User: Which surface of the target does this minibinder cover? The target is a bacterial orotate phosphoribosyltransferase.

Target sequence: MTTRPDHGALVRRLFEIGALRFGEFTLKSGITSPFYIDLRVVISHPDVLARIGALMAQAVSRCRADRIAGIPYAGLPVAVATSLAGNVPLIYPRREEKAYGTKKRIEGLYTPGEQVVVIDDIITDGASKFEAIQPLEEAGLVVKDLVILIDREQGGRERLAARGYTLHAVLTISQCLDELERAGLVPAGLAGTARAFVRATRFA

Starting binder: SEEERQARIKEVQKLLKIIFRAIFKMIEQANKDGTINTPEFQNKLETLPDLQKAYVLELLELKGGSAEDLFEPD

Co-folded model of the target and the binder:
């Protein structure tokens, strides 16, 4: 399976800026991982953020979308970039239910019955996506599609599909590994270890 | 008890580090030996990742929460 040419350059750039690293990492949970994904650094690289927005907007353009909904908080920068690139209105669900202020669950403007595409930077097993979708659907919005920058291939696609949602990932972790190994940026031993880890961490 | 749960979490974290390093060394040696694509190596490669999976699932159960929490960078 080959990475599309325009995606390969993005993968190499994500590696170059440190958003996607390979090695031996101890993550916050204490797990040892062959890769470290921190897409938060992208906000300091406007050229990368703009490229991400363009690619995600292309994916949104192939969906039915009256607007997009970004998932707080890490998904919001890429959602803004997508909105600007595709000239598509943006809303987002609040993370916390609240009983104060306006008591709104959704920030931004919408009309019930509109169809929205959910935008996020990364998907693991997909569980958090349902939590973000719930307030959108409770507000009367229709959700069918999610456009996400990186699919970690840990069961999220299957879990979303089981509930009638379609995942459109710009990149998978396997595509990232294939490109970085091809480019000589990740040695074969580490790439093999990372592929084994992906298989071991599948939750679906 | 909570103390027993925390001790097991630390033990599983150490085991996962050991398994990670064992998989890495095994793959590197197979690449050097030219045996990476042999049936014997491929069968061996499946055993250690199965153990890795079992301990990842145990860690998730012990810590609670979601798989997303498990893979947070910091």
């Amino acid at each position: 399976m080959t990475t599309r040419p325009d995606h390969g350059a993005l993968v190499r750039r994500l590696f170059e800026i440190g958003a996607l690293r390979f090695g031996e990492f101890t993550l916050k949970s204490g797990i040892t991982s062959p890769f470290y994904i921190d897409l938060r650094v992208v906000i300091s690289h406007p050229d990368v953020l703009a490229r991400i927005g363009a690619l995600m907007a292309q994916a949104v353009s192939r969906c039915r979308a009256d607007r997009i909904a970004g998932i707080p908080y890490a998904g919001l920068p890429v959602a803004v970039a997508t909105s600007l690139a595709g000239n598509v209105p943006l809303i987002y669900p609040r993370r916390e239910e609240k009983a104060y202020g306006t008591k709104k669950r959704i920030e931004g403007l919408y009309t019930p019955g509109e169809q929205v595409v959910v935008i996020d930077d990364i998907i693991t097993d997909g569980a958090s996506k349902f939590e973000a979708i719930q307030p959108l659907e409770e507000a009367g919005l229709v959700v069918k599609d999610l456009v996400i920058l990186i699919d970690r291939e840990q069961g999220g696609r299957e879990r979303l599909a089981a509930r009638g949602y379609t995942l459109h990932a710009v990149l998978t972790i396997s595509q990232c590994l294939d490109e970085l190994e091809r480019a000589g940026l990740v040695p074969a031993g580490l790439a093999g270890t990372a592929r084994a880890f992906v298989r071991a961490t599948r939750f679906a | 008890s909570e103390e027993e749960r925390q001790a097991r979490i630390k033990e599983v974290q150490k085991l996962l580090k050991i398994i990670f390093r064992a998989i890495f060394k095994m793959i590197e040696q197979a690449n050097k030996d030219g045996t990476i694509n042999t049936p014997e190596f491929q069968n061996k490669l499946e055993t250690l990742p199965d153990l890795q999976k079992a301990y990842v699932l145990e860690l998730l159960e012990l810590k609670g929460g979601s798989a997303e929490d498990l893979f947070e960078p910091d």

Expert: It covers the target's strands and loops from E24 to R40, a patch around T124 and S128, and the final helix and tail from G189 to F203. The binder has 74 residues, forming three helices and a short closing loop. All structures and binding effects described here come from computation, not from experiment. Each mutant is compared with the parent, meaning the best design so far.

User: What does Q52→R do in the binder's second helix?

Expert: Predicted binding is much weaker. Glutamine rests against target F197 and A200, whereas arginine hydrogen-bonds to the A200 backbone and the binder shifts. Binder F20 finds new partners, but binder Q13 loses target S29 and G30. The longer, charged side chain probably does not fit the original arrangement.

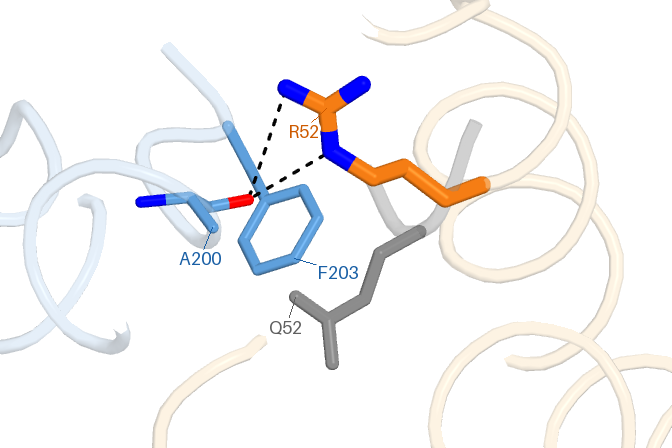
Q52→R near target A200 and F203, with the parent laid onto the new pose, the old side chain gray, the new one orange and target residues blue. Only one of the repeated predictions is pictured each time, with dashes for its possible hydrogen bonds; a bond that most other predictions lack is treated as absent in the text.

User: What about P73→S in the closing loop?

Expert: This mutant underperforms badly in silico. Proline lies against target Y36 and makes a backbone hydrogen bond to it. With serine, the binder cannot be placed reliably, so there are no new contacts to explain the loss.

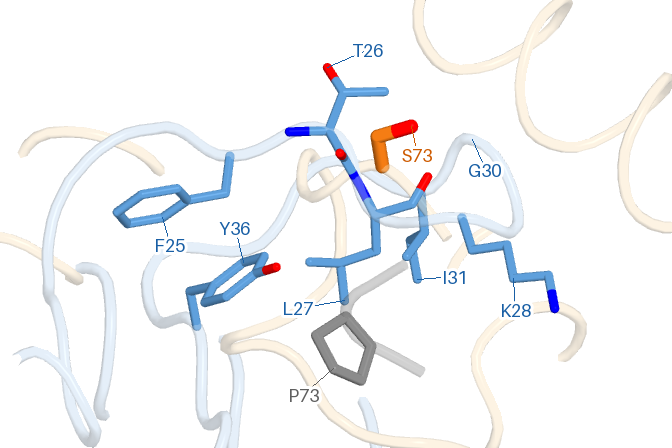
P73→S laid onto the parent's pose, near target L27, K28 and Y36.

User: And E72→M, next door?

Expert: Predicted binding is essentially unchanged, and the parent stays. Methionine gives up the salt bridge to target K28 but keeps the hydrogen bond between their backbones, which suggests that the charge pair is dispensable.

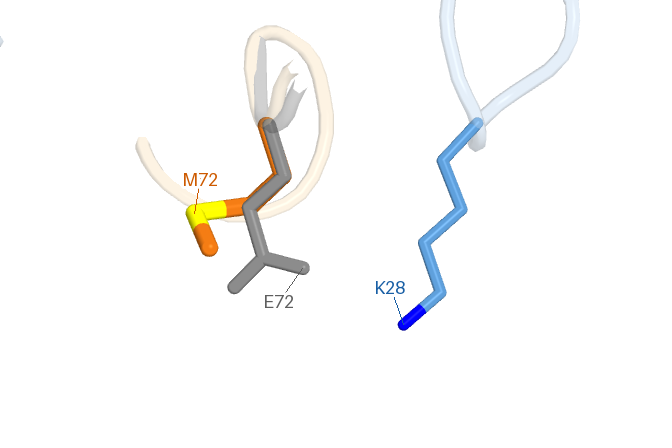
E72→M beside target K28.

User: How does I27→S in the first helix fare?

Expert: Predicted affinity decreases sharply. Isoleucine covers target G189 and G192, where the absence of side chains leaves room for a bulky nonpolar group. Small, polar serine presumably cannot fill that space, though the mutant has no dependable pose to inspect.

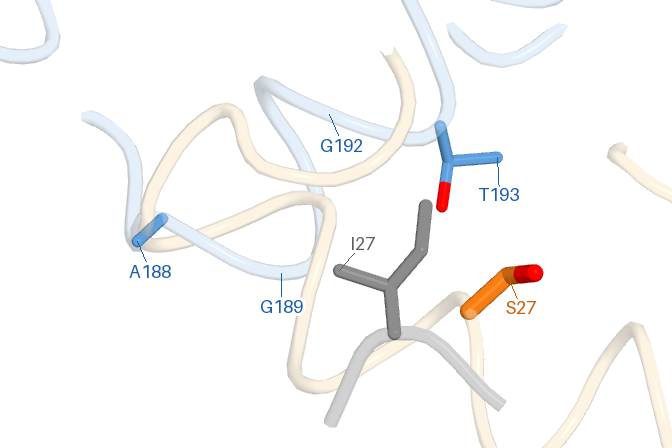
I27→S laid onto the parent's pose, near target G189, G192 and T193.

User: What happens with K53→R in the second helix?

Expert: Predicted binding is stronger, and this mutant becomes the parent. Lysine simply leans on target A200. Arginine keeps that contact and adds hydrogen bonds to the backbone of target A200 and R202. Its broad guanidinium group seems well suited to the carbonyls exposed where the target's helix ends.

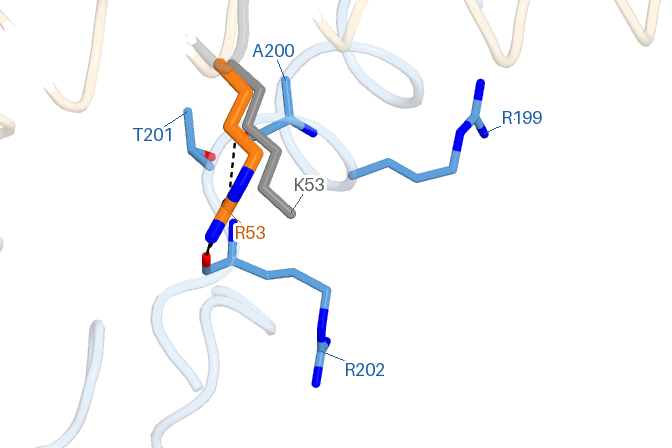
K53→R beside target A200, T201 and R202.

User: What does E68→Q do in the third helix?

Expert: It leaves predicted binding about the same and is not carried forward. Glutamate touches target T124 and S128 and hydrogen-bonds to S128, but sits near the like charge of target D125. Glutamine removes that repulsion and keeps the hydrogen bond, while the packing goes, as does binder E72's backbone bond to target K28. These effects may cancel.

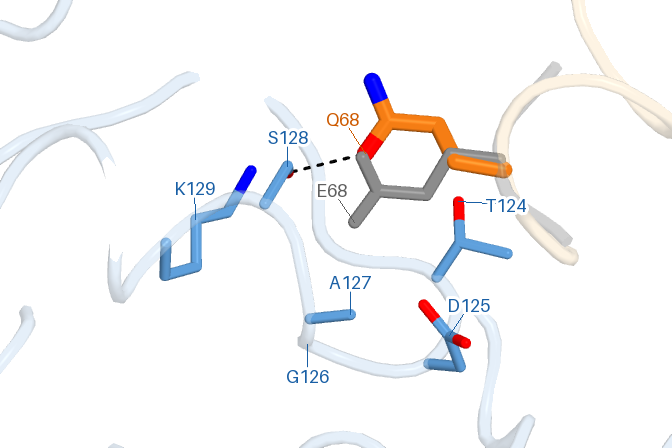
E68→Q near target T124, D125 and S128.

User: And R53→Y?

Expert: This replacement is expected to reduce affinity. Tyrosine still meets target A200 but makes none of arginine's hydrogen bonds to the target backbone. An aromatic ring apparently cannot make up for them, and arginine stays.

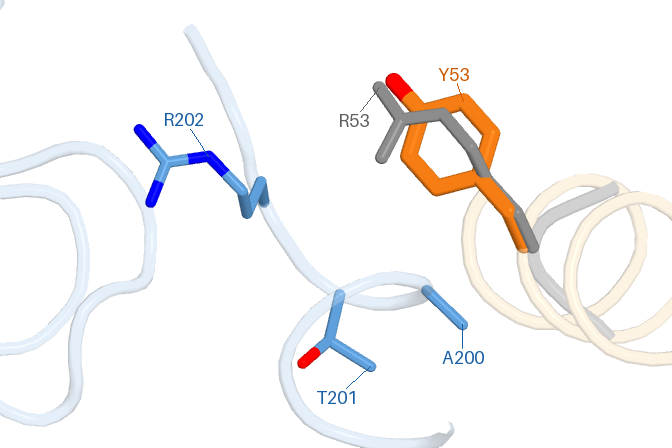
R53→Y beside target A200, T201 and R202.

User: What comes of F71→R in the third helix?

Expert: Predicted binding is weaker. In the parent, phenylalanine sits among target L27, I31, T124, R152, Q154, F197, T201 and F203. Arginine retains only T124, and neighboring binder L70 and E72 lose their bonds to target S29 and K28. Some contacts form elsewhere, but a charged group seems a poor match for this largely nonpolar pocket.

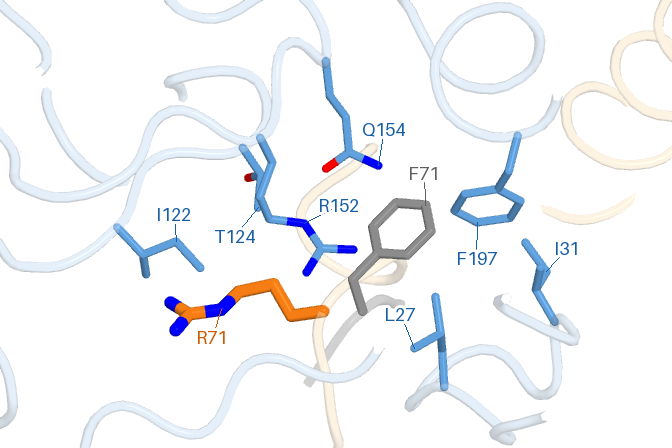
F71→R among target L27, I31, T124, R152 and F197.

User: How about E68→D?

Expert: Predicted affinity holds about level, so the parent is kept. The shorter aspartate hydrogen-bonds to target T124 as well as S128 and remains close to target D125. The site appears to accept polar side chains of either length.

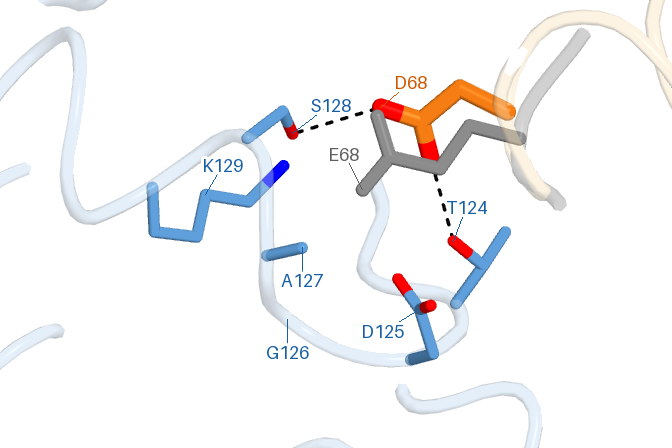
E68→D near target T124, D125 and S128.

User: What does F24→L do in the first helix?

Expert: There is no appreciable change in predicted binding, and phenylalanine stays. Its ring lies over target G189 and L190, while leucine covers G189 and T193. Nonpolar bulk may be enough here, with or without a ring.

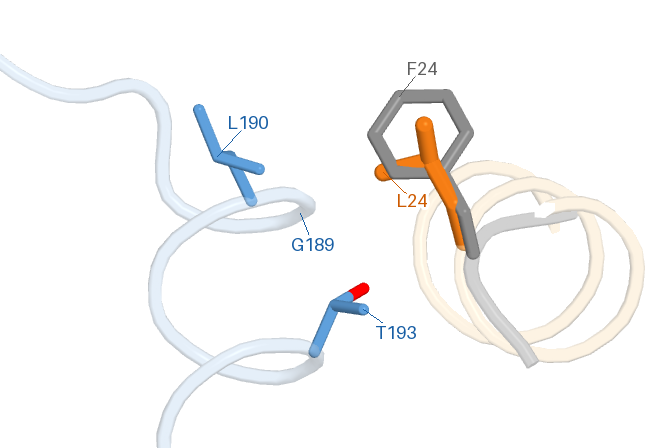
F24→L beside target G189, L190 and T193.

User: And F71→E?

Expert: Predicted binding is greatly reduced. Of the ring's partners, glutamate keeps only target T124, and the backbone bonds from binder L70 and E72 to target S29 and K28 disappear. As with arginine, the likely cost is a vacated pocket and a disturbed chain beside it. Neither charge substitutes for the ring.

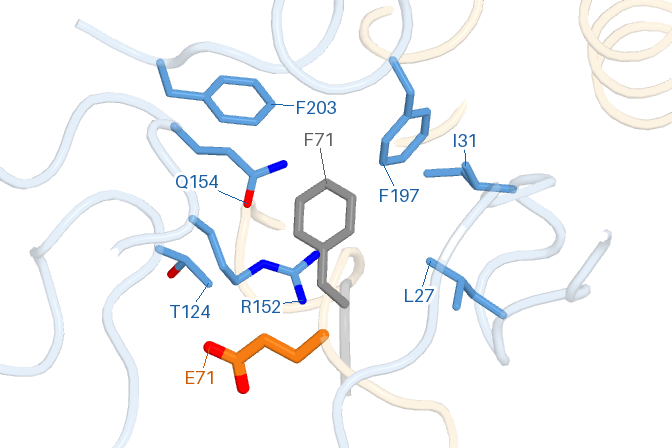
F71→E among target L27, I31, T124, F197 and F203.

User: What is the effect of L16→V in the first helix?

Expert: The mutant underperforms the parent in silico. Leucine and valine both only graze target I31 and T32, so the contacts do not explain the result. Valine's lower preference for helices is one possible cause.

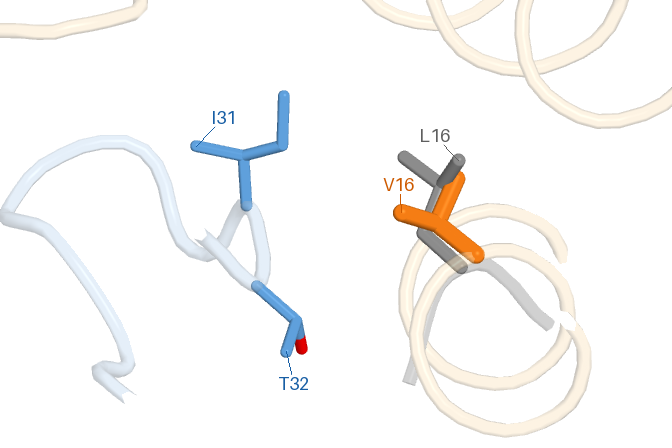
L16→V near target I31 and T32.

User: How does R53→N compare?

Expert: Predicted affinity decreases. Asparagine hydrogen-bonds to the backbone of target R202 and touches F203, but loses arginine's hold on A200. The binder also moves, separating its Q13 from target S29 and G30. The shorter side chain may be unable to reach the target backbone from the parent's position.

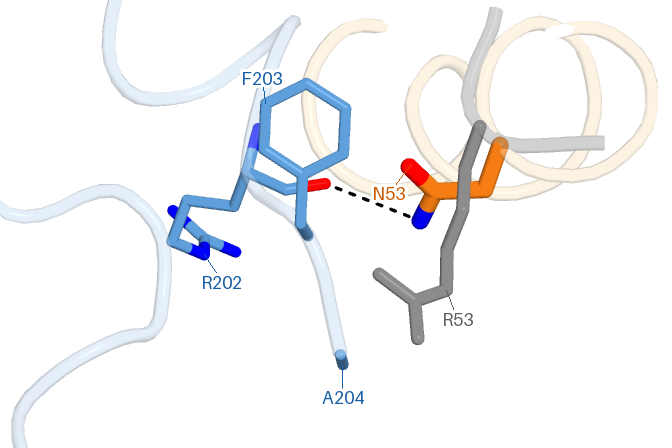
R53→N near target R202, F203 and A204, with the parent laid onto the new pose.

User: What about E68→L?

Expert: Here predicted binding is reduced. Leucine touches target T124, but its side chain cannot hydrogen-bond to target S128. Glutamate, glutamine and aspartate all make that bond and fare alike, so it probably matters more than the charge does.

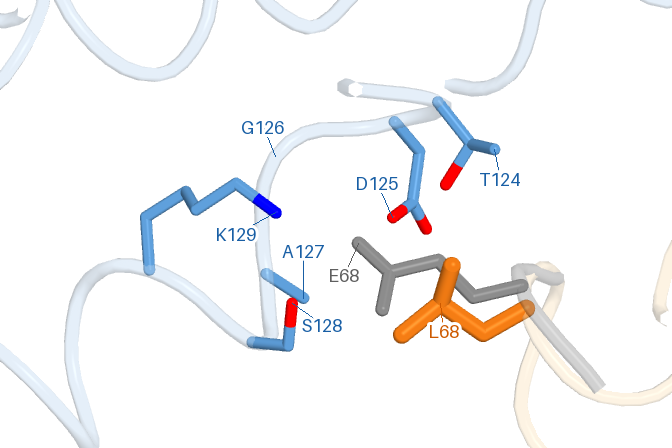
E68→L near target T124, S128 and K129.

User: What does P73→E do?

Expert: Predicted binding is roughly unchanged, and proline stays. Glutamate keeps the contact with target Y36, adds hydrogen bonds to Y36 and the I37 backbone, and forms a salt bridge with target R152. Meanwhile binder F71 loses touch with R152, which may offset the gains. Proline itself thus seems unnecessary, despite the serine result.

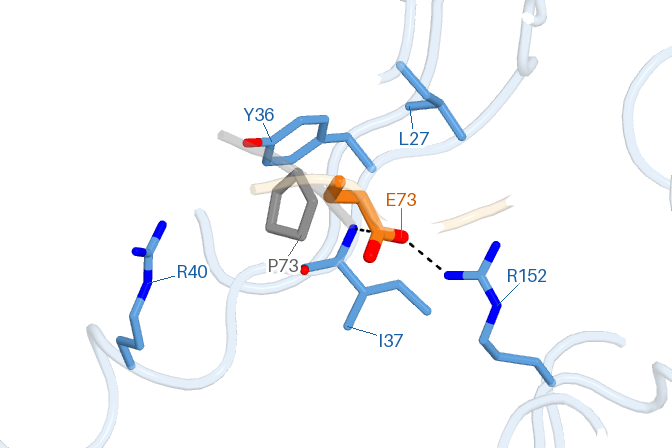
P73→E near target Y36, I37 and R152.

User: And P49→E in the second helix?

Expert: This replacement is expected to enhance affinity, and the mutant becomes the parent. Proline only brushes target A196 and A200. Glutamate settles against target A196 and R199 and forms a salt bridge with R199. That charge pair is a plausible source of the gain, although removing a proline may also help the helix.

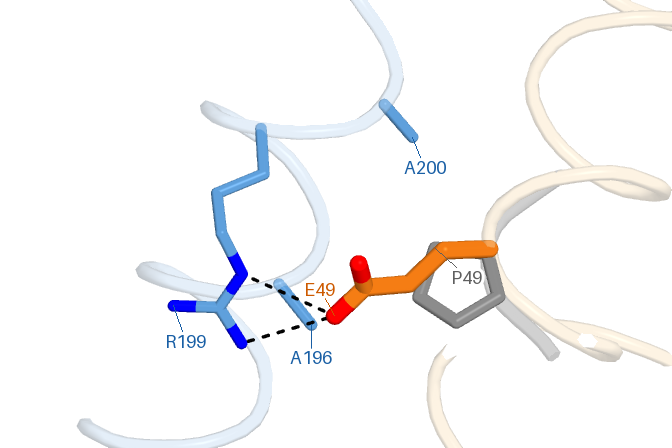
P49→E beside target A196, R199 and A200.

User: What happens with D74→E at the binder's C-terminus?

Expert: Predicted affinity stays about where it is, and aspartate is retained. In the parent it makes only glancing contact with target Y36 and R40. The longer glutamate hydrogen-bonds to Y36, but such a bond may be worth little at a presumably mobile chain end.

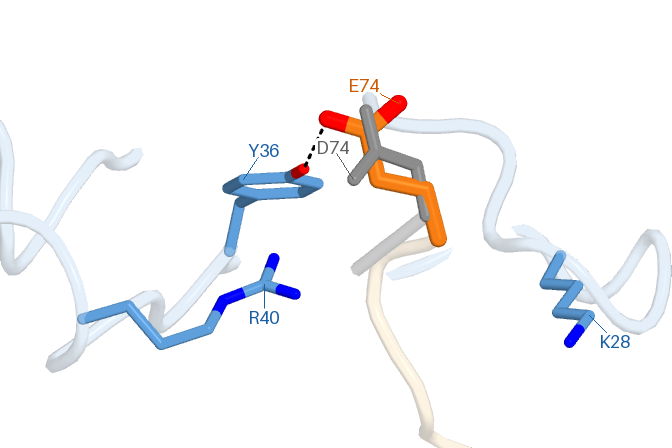
D74→E near target K28, Y36 and R40.

User: Which design is best overall?

Expert: The one carrying K53→R and P49→E. It far outperforms the starting binder in silico, and its interface is modelled with confidence.

Final binder: SEEERQARIKEVQKLLKIIFRAIFKMIEQANKDGTINTPEFQNKLETLEDLQRAYVLELLELKGGSAEDLFEPD

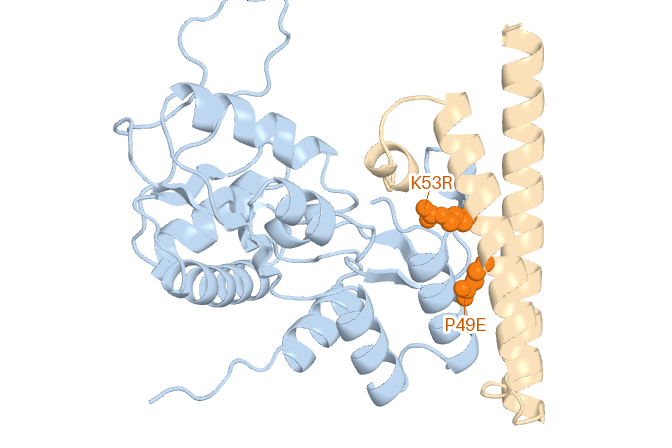
The final complex, with the target pale blue, the binder pale orange and the side chains from P49→E and K53→R as orange spheres.

User: So what does this target want from a binder?

Expert: The predictions favor a nonpolar center with well-placed polar contacts around it. On the binder, that means phenylalanine at 71 for the pocket by target L27, I31 and F197, isoleucine at 27 over the glycines of the target's final helix, and phenylalanine or leucine at 24. Binder F20, V56, L57 and L60 add modelled nonpolar contacts, though no mutant tests them.

Among the binder's polar positions, the predictions favor arginine at 53 for the backbone of target A200 and R202, glutamate at 49 opposite target R199, and a side chain at 68 that can hydrogen-bond to target S128. Binder positions 72, 73 and 74 tolerate some replacements, but extra polar contacts in that loop bring no clear predicted gain.

The predictions argue against a charge of either sign at binder position 71, serine at 27 or 73, arginine at 52, tyrosine or asparagine at 53, leucine at 68 and valine at 16.